# Refining a minibinder against a TOBE domain

The binder covers a patch made of a long loop and neighboring strands on a TOBE domain-containing protein from Lactiplantibacillus pentosus. The patch offers exposed backbone for hydrogen bonds, along with prolines, glycines and threonines for side chains to lie against.

Target sequence: MYQHPRNQFAARFMGPLNQIDDHTAVRPEHVHLVEQGADGPCYPGQILTSTFMGDHYDTLVQMADYQWHLKTALPYAPATITMTVDSSAILTY

Starting minibinder, 65 residues: GSFGAYPKSPRARAFFIRQSVKLAKWMMRQGYSPEEAVETIRRDNRGPQSAADDMLRIIDEEAAQ

The predicted pose of the binder on its target:
């Protein structure tokens, strides 16, 4: 339980979360911009900003109901993009 | 651009279209016309025109509910 959060409070205590829906979320490092089409679930979003954090960029993406933070190696200009999530990394609560 | 690739499989495309309708509705609340919103999503993801047509059809259907 301490190392594997079972609810939203425990998950948020352990760091930032990208909300997928009311009961699922994913950490920034487990969301990826795609350059080629994928076979699994793909999420469109609008890149708003990329902020330099010293060793990576915090790339902020507008989703329908939520904003997502991505940990990216490069900055990105505003655009509509497609993302995938690591399905094994989806947190359910 | 090189980002926003349109999904390959029919199931991934259907999911993407549903998510894109949600994003388009948010864009409409920001002042986009429906056509403008879906074309932006289509163009940036290099999708076919049928993707934009499908998004518009769903938007119209849900507005009628």
């Amino acid at each position: 339980m301490y190392q594997h959060p079972r609810n939203q409070f425990a998950a948020r205590f352990m760091g930032p979360l990208n909300q997928i829906d009311d009961h699922t979320a994913v950490r920034p490092e487990h969301v990826h911009l795609v350059e080629q089409g994928a076979d699994g679930p793909c999420y469109p979003g609008q890149i708003l900003t990329s902020t330099f954090m010293g060793d990576h960029y915090d790339t902020l993406v507008q989703m329908a109901d939520y904003q997502w933070h991505l940990k990216t190696a490069l900055p990105y200009a505003p655009a509509t993009i497609t993302m995938t999530v690591d399905s094994s990394a989806i947190l359910t609560y | 651009g090189s980002f926003g690739a349109y999904p390959k499989s029919p199931r991934a495309r259907a999911f993407f279209i549903r998510q894109s309708v949600k994003l388009a509705k948010w864009m409409m609340r920001q002042g986009y016309s429906p056509e403008e919103a879906v074309e932006t999503i289509r163009r940036d993801n290099r999708g076919p025109q049928s993707a934009a047509d499908d998004m518009l059809r769903i938007i119209d259907e849900e507005a009628a509910q």

The binder's opening loop follows the target loop around E35 to D39, its first helix crosses target P41 to G45, and its second helix meets target T80 and T82. Every structure and outcome here is a computed prediction, with nothing measured at the bench. Each round makes swaps in the incumbent, the best binder so far, and is judged against it.

## Round 1: A5→Q and F15→N

Introduced into the binder, A5→Q and F15→N give a predicted affinity that is severely compromised. In the incumbent, A5 rests on target E35 and Q36, and F15 covers target P41, C42 and Y43. The variant cannot be placed reliably. Losing the broad aromatic face is a plausible cause, though either swap could be responsible.

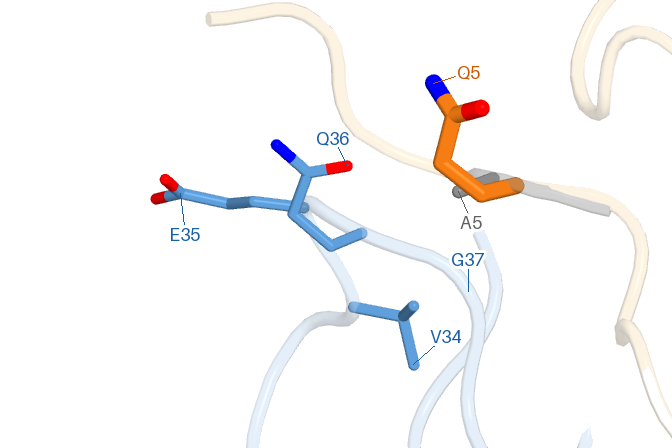
A5→Q beside target V34 to G37, with the old side chain gray, the new one orange and target residues blue. In every panel, a dashed line is a polar contact in that particular model; the description keeps to bonds found in a majority of the models.

## Round 2: A5→Q and N45→G

For A5→Q with N45→G, predicted binding is greatly weakened relative to the incumbent. No dependable bound arrangement emerges. Glycine removes the side chain of binder N45, which hydrogen bonds to target T82, and may loosen the second helix. A5→Q is common to both rounds so far, but neither isolates it.

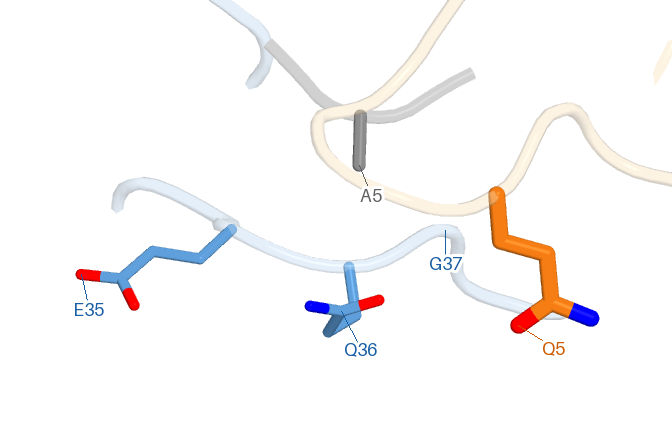
A5→Q overlaid on the earlier pose, near target E35, Q36 and G37.

## Round 3: K8→E and L23→V

The computed effect of K8→E and L23→V on binding is strongly detrimental. Binder K8 lies along target G37 and A38, and binder L23 covers target P44 and G45; where their replacements sit is uncertain. Valine is shorter and less suited to a helix, while glutamate may be repelled by target D39.

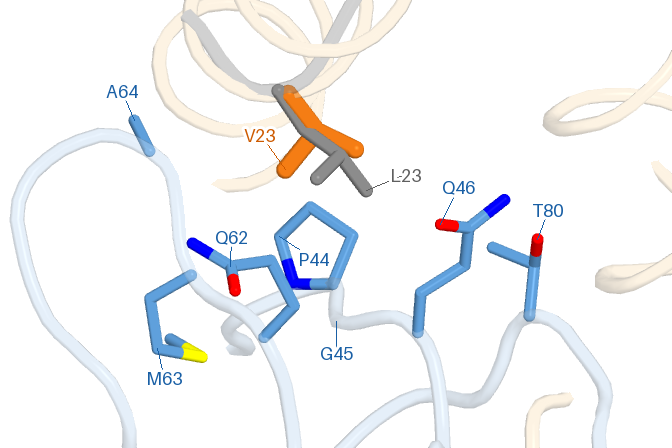
L23→V overlaid on the earlier pose, near target P44, G45 and Q46.

## Round 4: Y6→T and D44→Y

After Y6→T and D44→Y, the modelled interface is plausibly far less stable. Binder D44 hydrogen bonds to both the backbone and side chain of target T80. Tyrosine leans on target A79 and T80 but makes neither bond, a likely cost. Binder T6 gives up a faint touch on target G37, and binder A5 and S9 lose contacts with target E35 and D39, respectively.

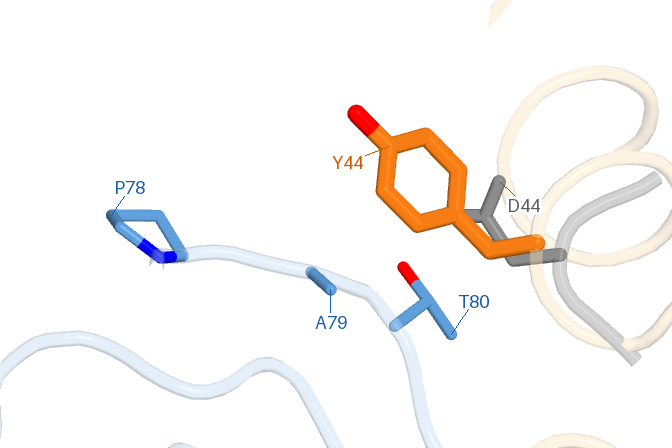
D44→Y beside target P78, A79 and T80.

## Round 5: F16→Y and Q19→E

If we introduce F16→Y and Q19→E, we see tighter predicted binding. In the first helix, Y16 stays on target C42 and P44 but leaves T82, and E19 keeps glutamine's place on target Y43 and P44. Binder L23 and M27 now reach target Q46, while S9 loses its bond to target D39. A small settling of the helix may explain the gain. Both swaps carry forward.

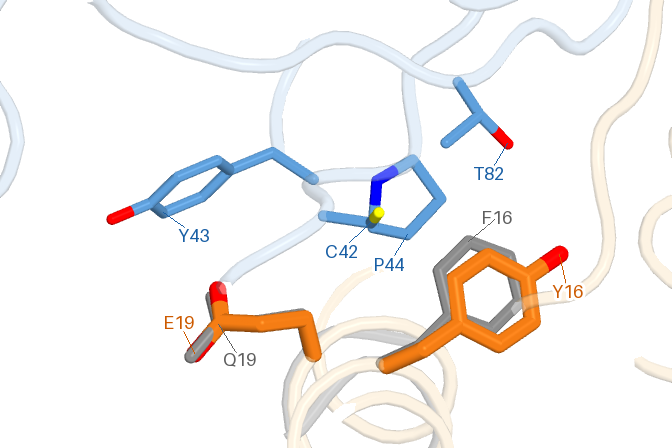
F16→Y and Q19→E beside target C42, Y43, P44 and T82.

## Round 6: A12→G and R29→M

Together, A12→G and R29→M give a sharply reduced predicted affinity. Binder position 12 only grazes the loop around target G40 before and after, and M29 loses arginine's slight touch on target A64. These contacts explain little, although glycine could destabilize the first helix.

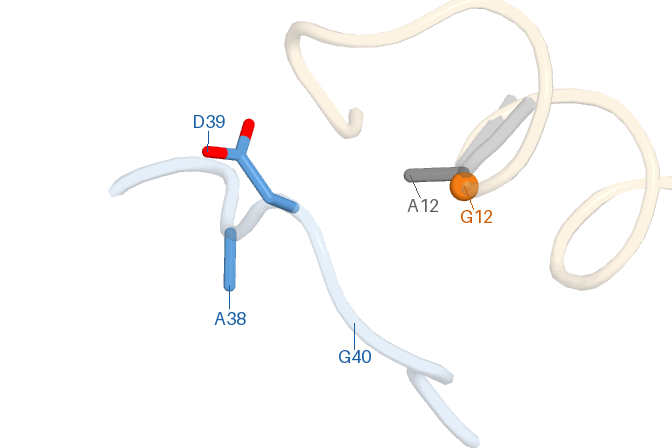
A12→G beside target A38, D39 and G40.

## Round 7: E19→D and R29→L

With E19→D and R29→L, computed binding is much weaker than the incumbent's. The variant finds no convincing position on the target. Aspartate keeps the charge of binder E19 but may be too short to lie across target Y43 and P44. Leucine also removes a positive charge near target A64, so the cause stays open.

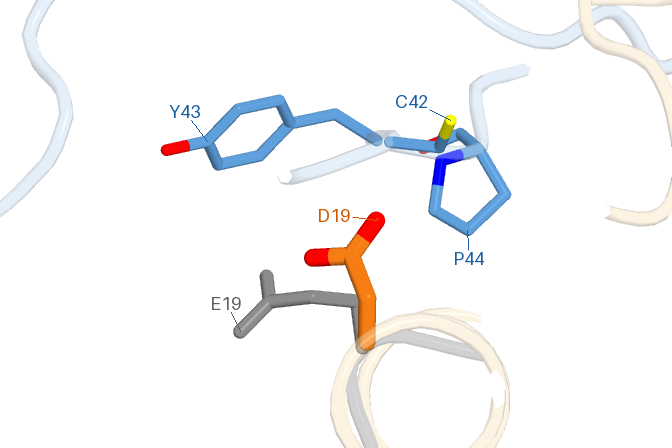
E19→D overlaid on the earlier pose, near target C42, Y43 and P44.

## Round 8: K8→R and E19→R

The effect of K8→R and E19→R on predicted binding is detrimental. Binder R8 adds hydrogen bonds to the backbone of target G37 and A38 and a salt bridge to D39, while binder R19 stays on target Y43 and P44. Other gains include a salt bridge from binder K22 to target D65. The richer contacts do not account for the decline; charge reversal at position 19 is one possibility.

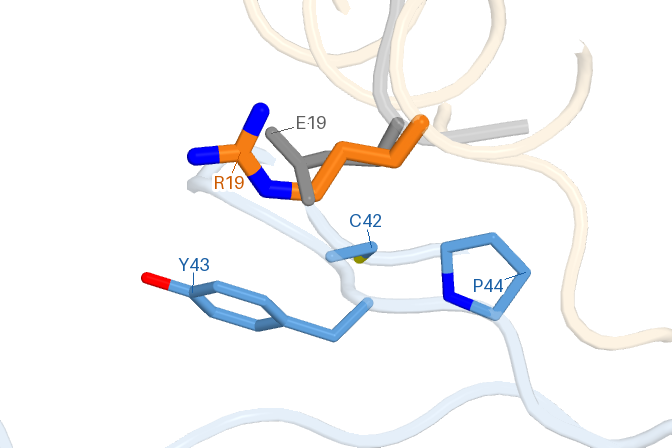
E19→R beside target C42, Y43 and P44.

## Round 9: A5→L and T40→P

Placed in the incumbent, A5→L and T40→P leave the expected affinity badly compromised. Leucine covers target V34 to Q36 just as alanine does. Proline touches target T80, but binder I41 leaves that residue, and binder L23 and M27 leave target Q46. Proline lacks the backbone NH that a helix uses, so distortion of the second helix is a reasonable inference.

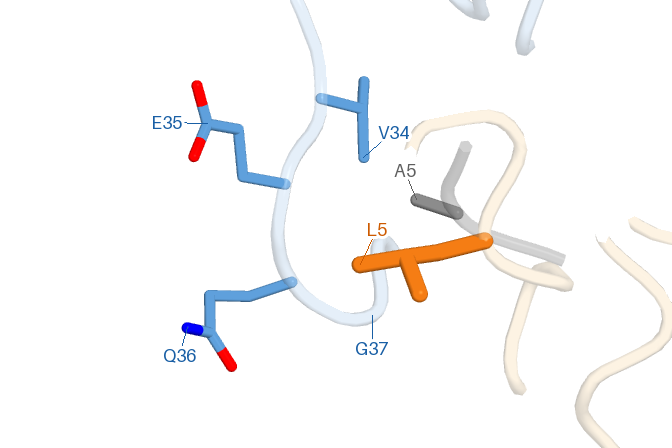
A5→L beside target V34 to G37.

## Round 10: L23→N and R29→E

For L23→N with R29→E, the prediction is greatly weakened binding. The new contacts cannot be assigned with confidence. Binder L23 spans target P44, G45 and Q46, where polar asparagine may fit poorly. Every replacement of binder R29 so far also accompanies a steep decline, which hints at a role beyond its marginal contact with target A64.

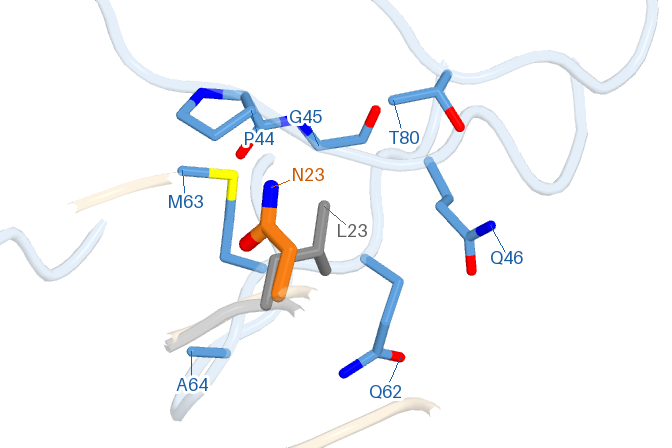
L23→N overlaid on the earlier pose, near target P44, G45 and Q46.

## Round 11: Y6→L and A12→D

The modelled effect of Y6→L and A12→D on binding is favorable. Where alanine merely brushes the loop, binder D12 sits against target G40 and hydrogen bonds to its backbone, a natural role for a short carboxylate. Binder L6 makes no lasting contact. Binder Y16 gains a hydrogen bond to target T82, although F15 leaves target C42, and L23 and M27 leave target Q46. The new bonds may outweigh the lost packing. Both swaps carry forward.

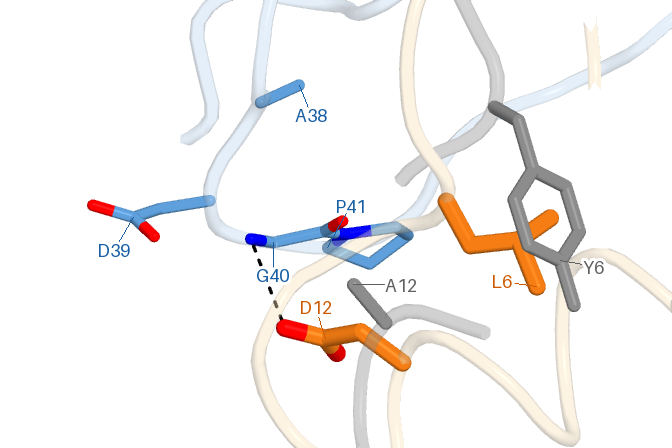
A12→D and Y6→L, shown with target A38 to P41.

## Round 12: F3→G and N45→L

After F3→G and N45→L, the computed interface is plausibly much less stable. Binder F3 by now rests on target V34 and T82, whereas glycine only skims target E35 and Q36. Binder L45 lies against target T80 and I81 but lacks asparagine's hydrogen bonds to the side chain and backbone of target T82. Both swaps withdraw contacts from that threonine, which probably contributes.

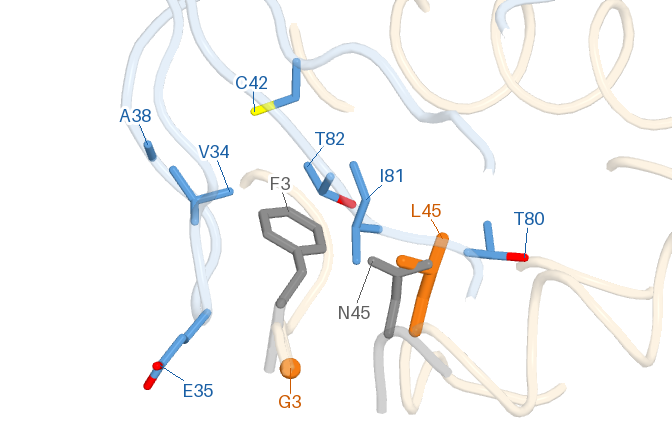
N45→L and F3→G, shown with target V34, E35 and T80 to T82.

## Round 13: F3→Y and Y16→K

If we introduce F3→Y and Y16→K, we see far looser predicted binding. The variant has no well-defined placement. Binder Y16 covers target C42, P44 and T82 and hydrogen bonds to the last, a combination flexible lysine is unlikely to reproduce. The added hydroxyl at binder position 3, near target V34 and T82, may also interfere.

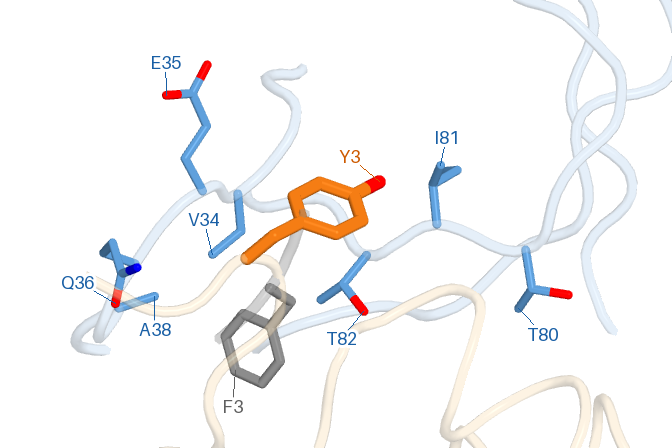
F3→Y overlaid on the earlier pose, near target V34, E35 and T82.

## Round 14: L6→Y and G47→L

Introduced together, L6→Y and G47→L give an improved predicted affinity. The restored Y6 just brushes target G37, and binder position 47 has no persistent target contact before or after. Elsewhere, binder G4 gains a backbone hydrogen bond to target G37, K8 settles against the same glycine, and A5 reaches target T82. The benefit may be indirect, through the shape of the binder's loops. Both swaps carry forward.

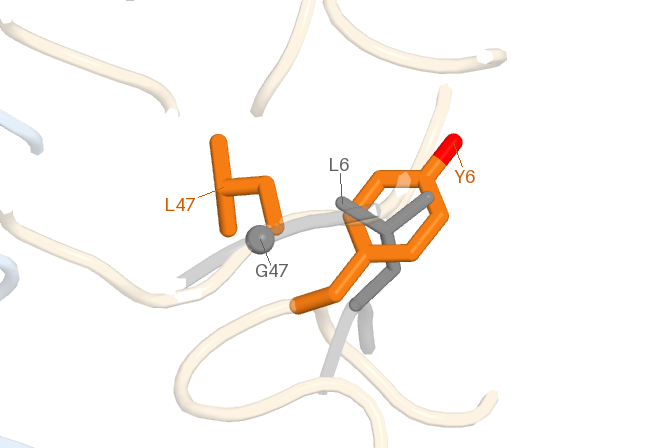
L6→Y and G47→L, with no target residue close enough to draw.

## Round 15: L23→N and D44→S

With L23→N and D44→S, computed binding is weakened relative to the incumbent. Binder N23 hydrogen bonds to the backbone of target P44 but no longer covers G45. Serine preserves aspartate's bonds to target T80, unlike tyrosine in round 4. Binder N45 loses its own bond to that threonine, while M27 regains target Q46. Either loss could underlie the decline.

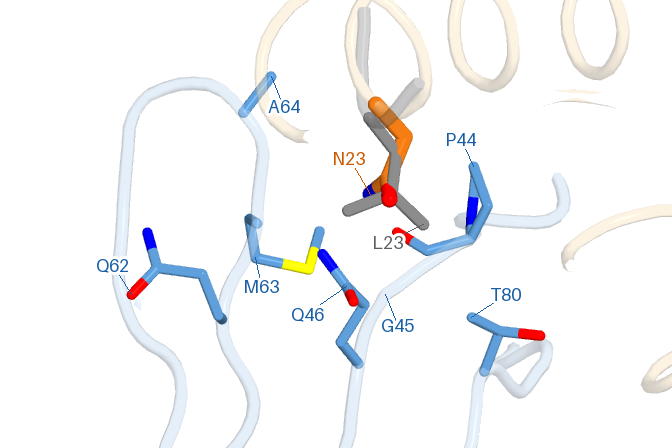
L23→N beside target P44, G45 and Q46.

## Round 16: D12→A and E19→Q

The predicted effect of D12→A and E19→Q is about neutral, and the incumbent stays. Alanine gives up the bond to target G40, and glutamine keeps glutamate's contact with target P44. Both swaps restore starting residues, suggesting that neither acid is essential in this background, unless their effects cancel.

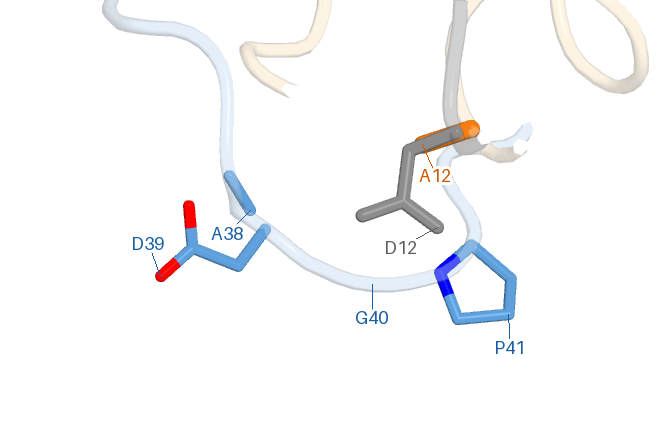
D12→A beside target A38 to P41.

## Round 17: A5→S and M27→F

After A5→S and M27→F, the modelled interface is plausibly as stable as before. Serine stays on target T82 and adds a hydrogen bond to the backbone of target V34. Phenylalanine keeps methionine's contact with target T80 and extends to target Q46. The additions bring no clear advantage, so neither swap is kept.

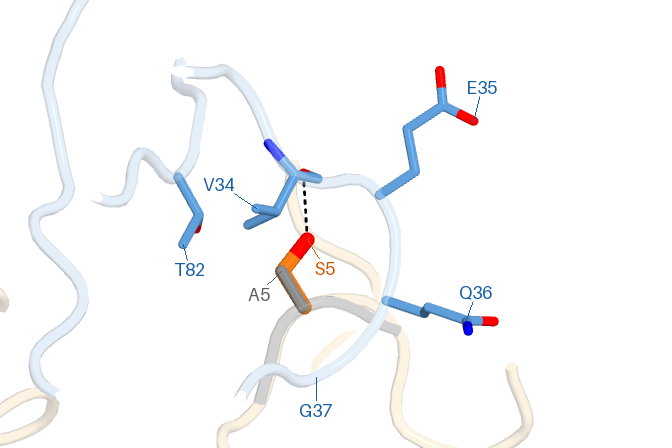
A5→S beside target V34 to G37 and T82.

## The final design and what the target wants

The best design is the incumbent from round 14. It carries A12→D, F16→Y, Q19→E and G47→L, has a confidently modelled interface, and is predicted to bind far better than the start.

Final sequence: GSFGAYPKSPRDRAFYIRESVKLAKWMMRQGYSPEEAVETIRRDNRLPQSAADDMLRIIDEEAAQ

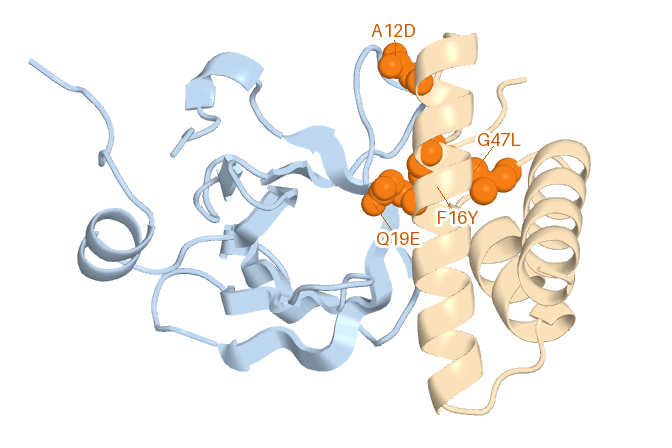
The final complex, with the target pale blue, the binder pale orange and side chains that differ from the start as orange spheres.

Because the swaps come in pairs, preferences at single positions remain inferences. On the binder's first helix, the predictions favor aromatic rings at 15 and 16 and leucine at 23, covering target P41 to G45, with binder Y16 also bonding to target T82. Binder position 19 accepts glutamate or glutamine, and position 12 aspartate or alanine. On the second helix, they favor compact hydrogen-bonding residues, D44 and N45, facing target T80 and T82. In the opening loop, they favor a small residue at 5 and backbone pairing with target G37 and A38.

The predictions argue against putting glycine or proline in the helices, trading the bonds to target T80 and T82 for bulk, shortening binder L23, or replacing binder F3 or R29. Extra contacts alone do not ensure tighter predicted binding.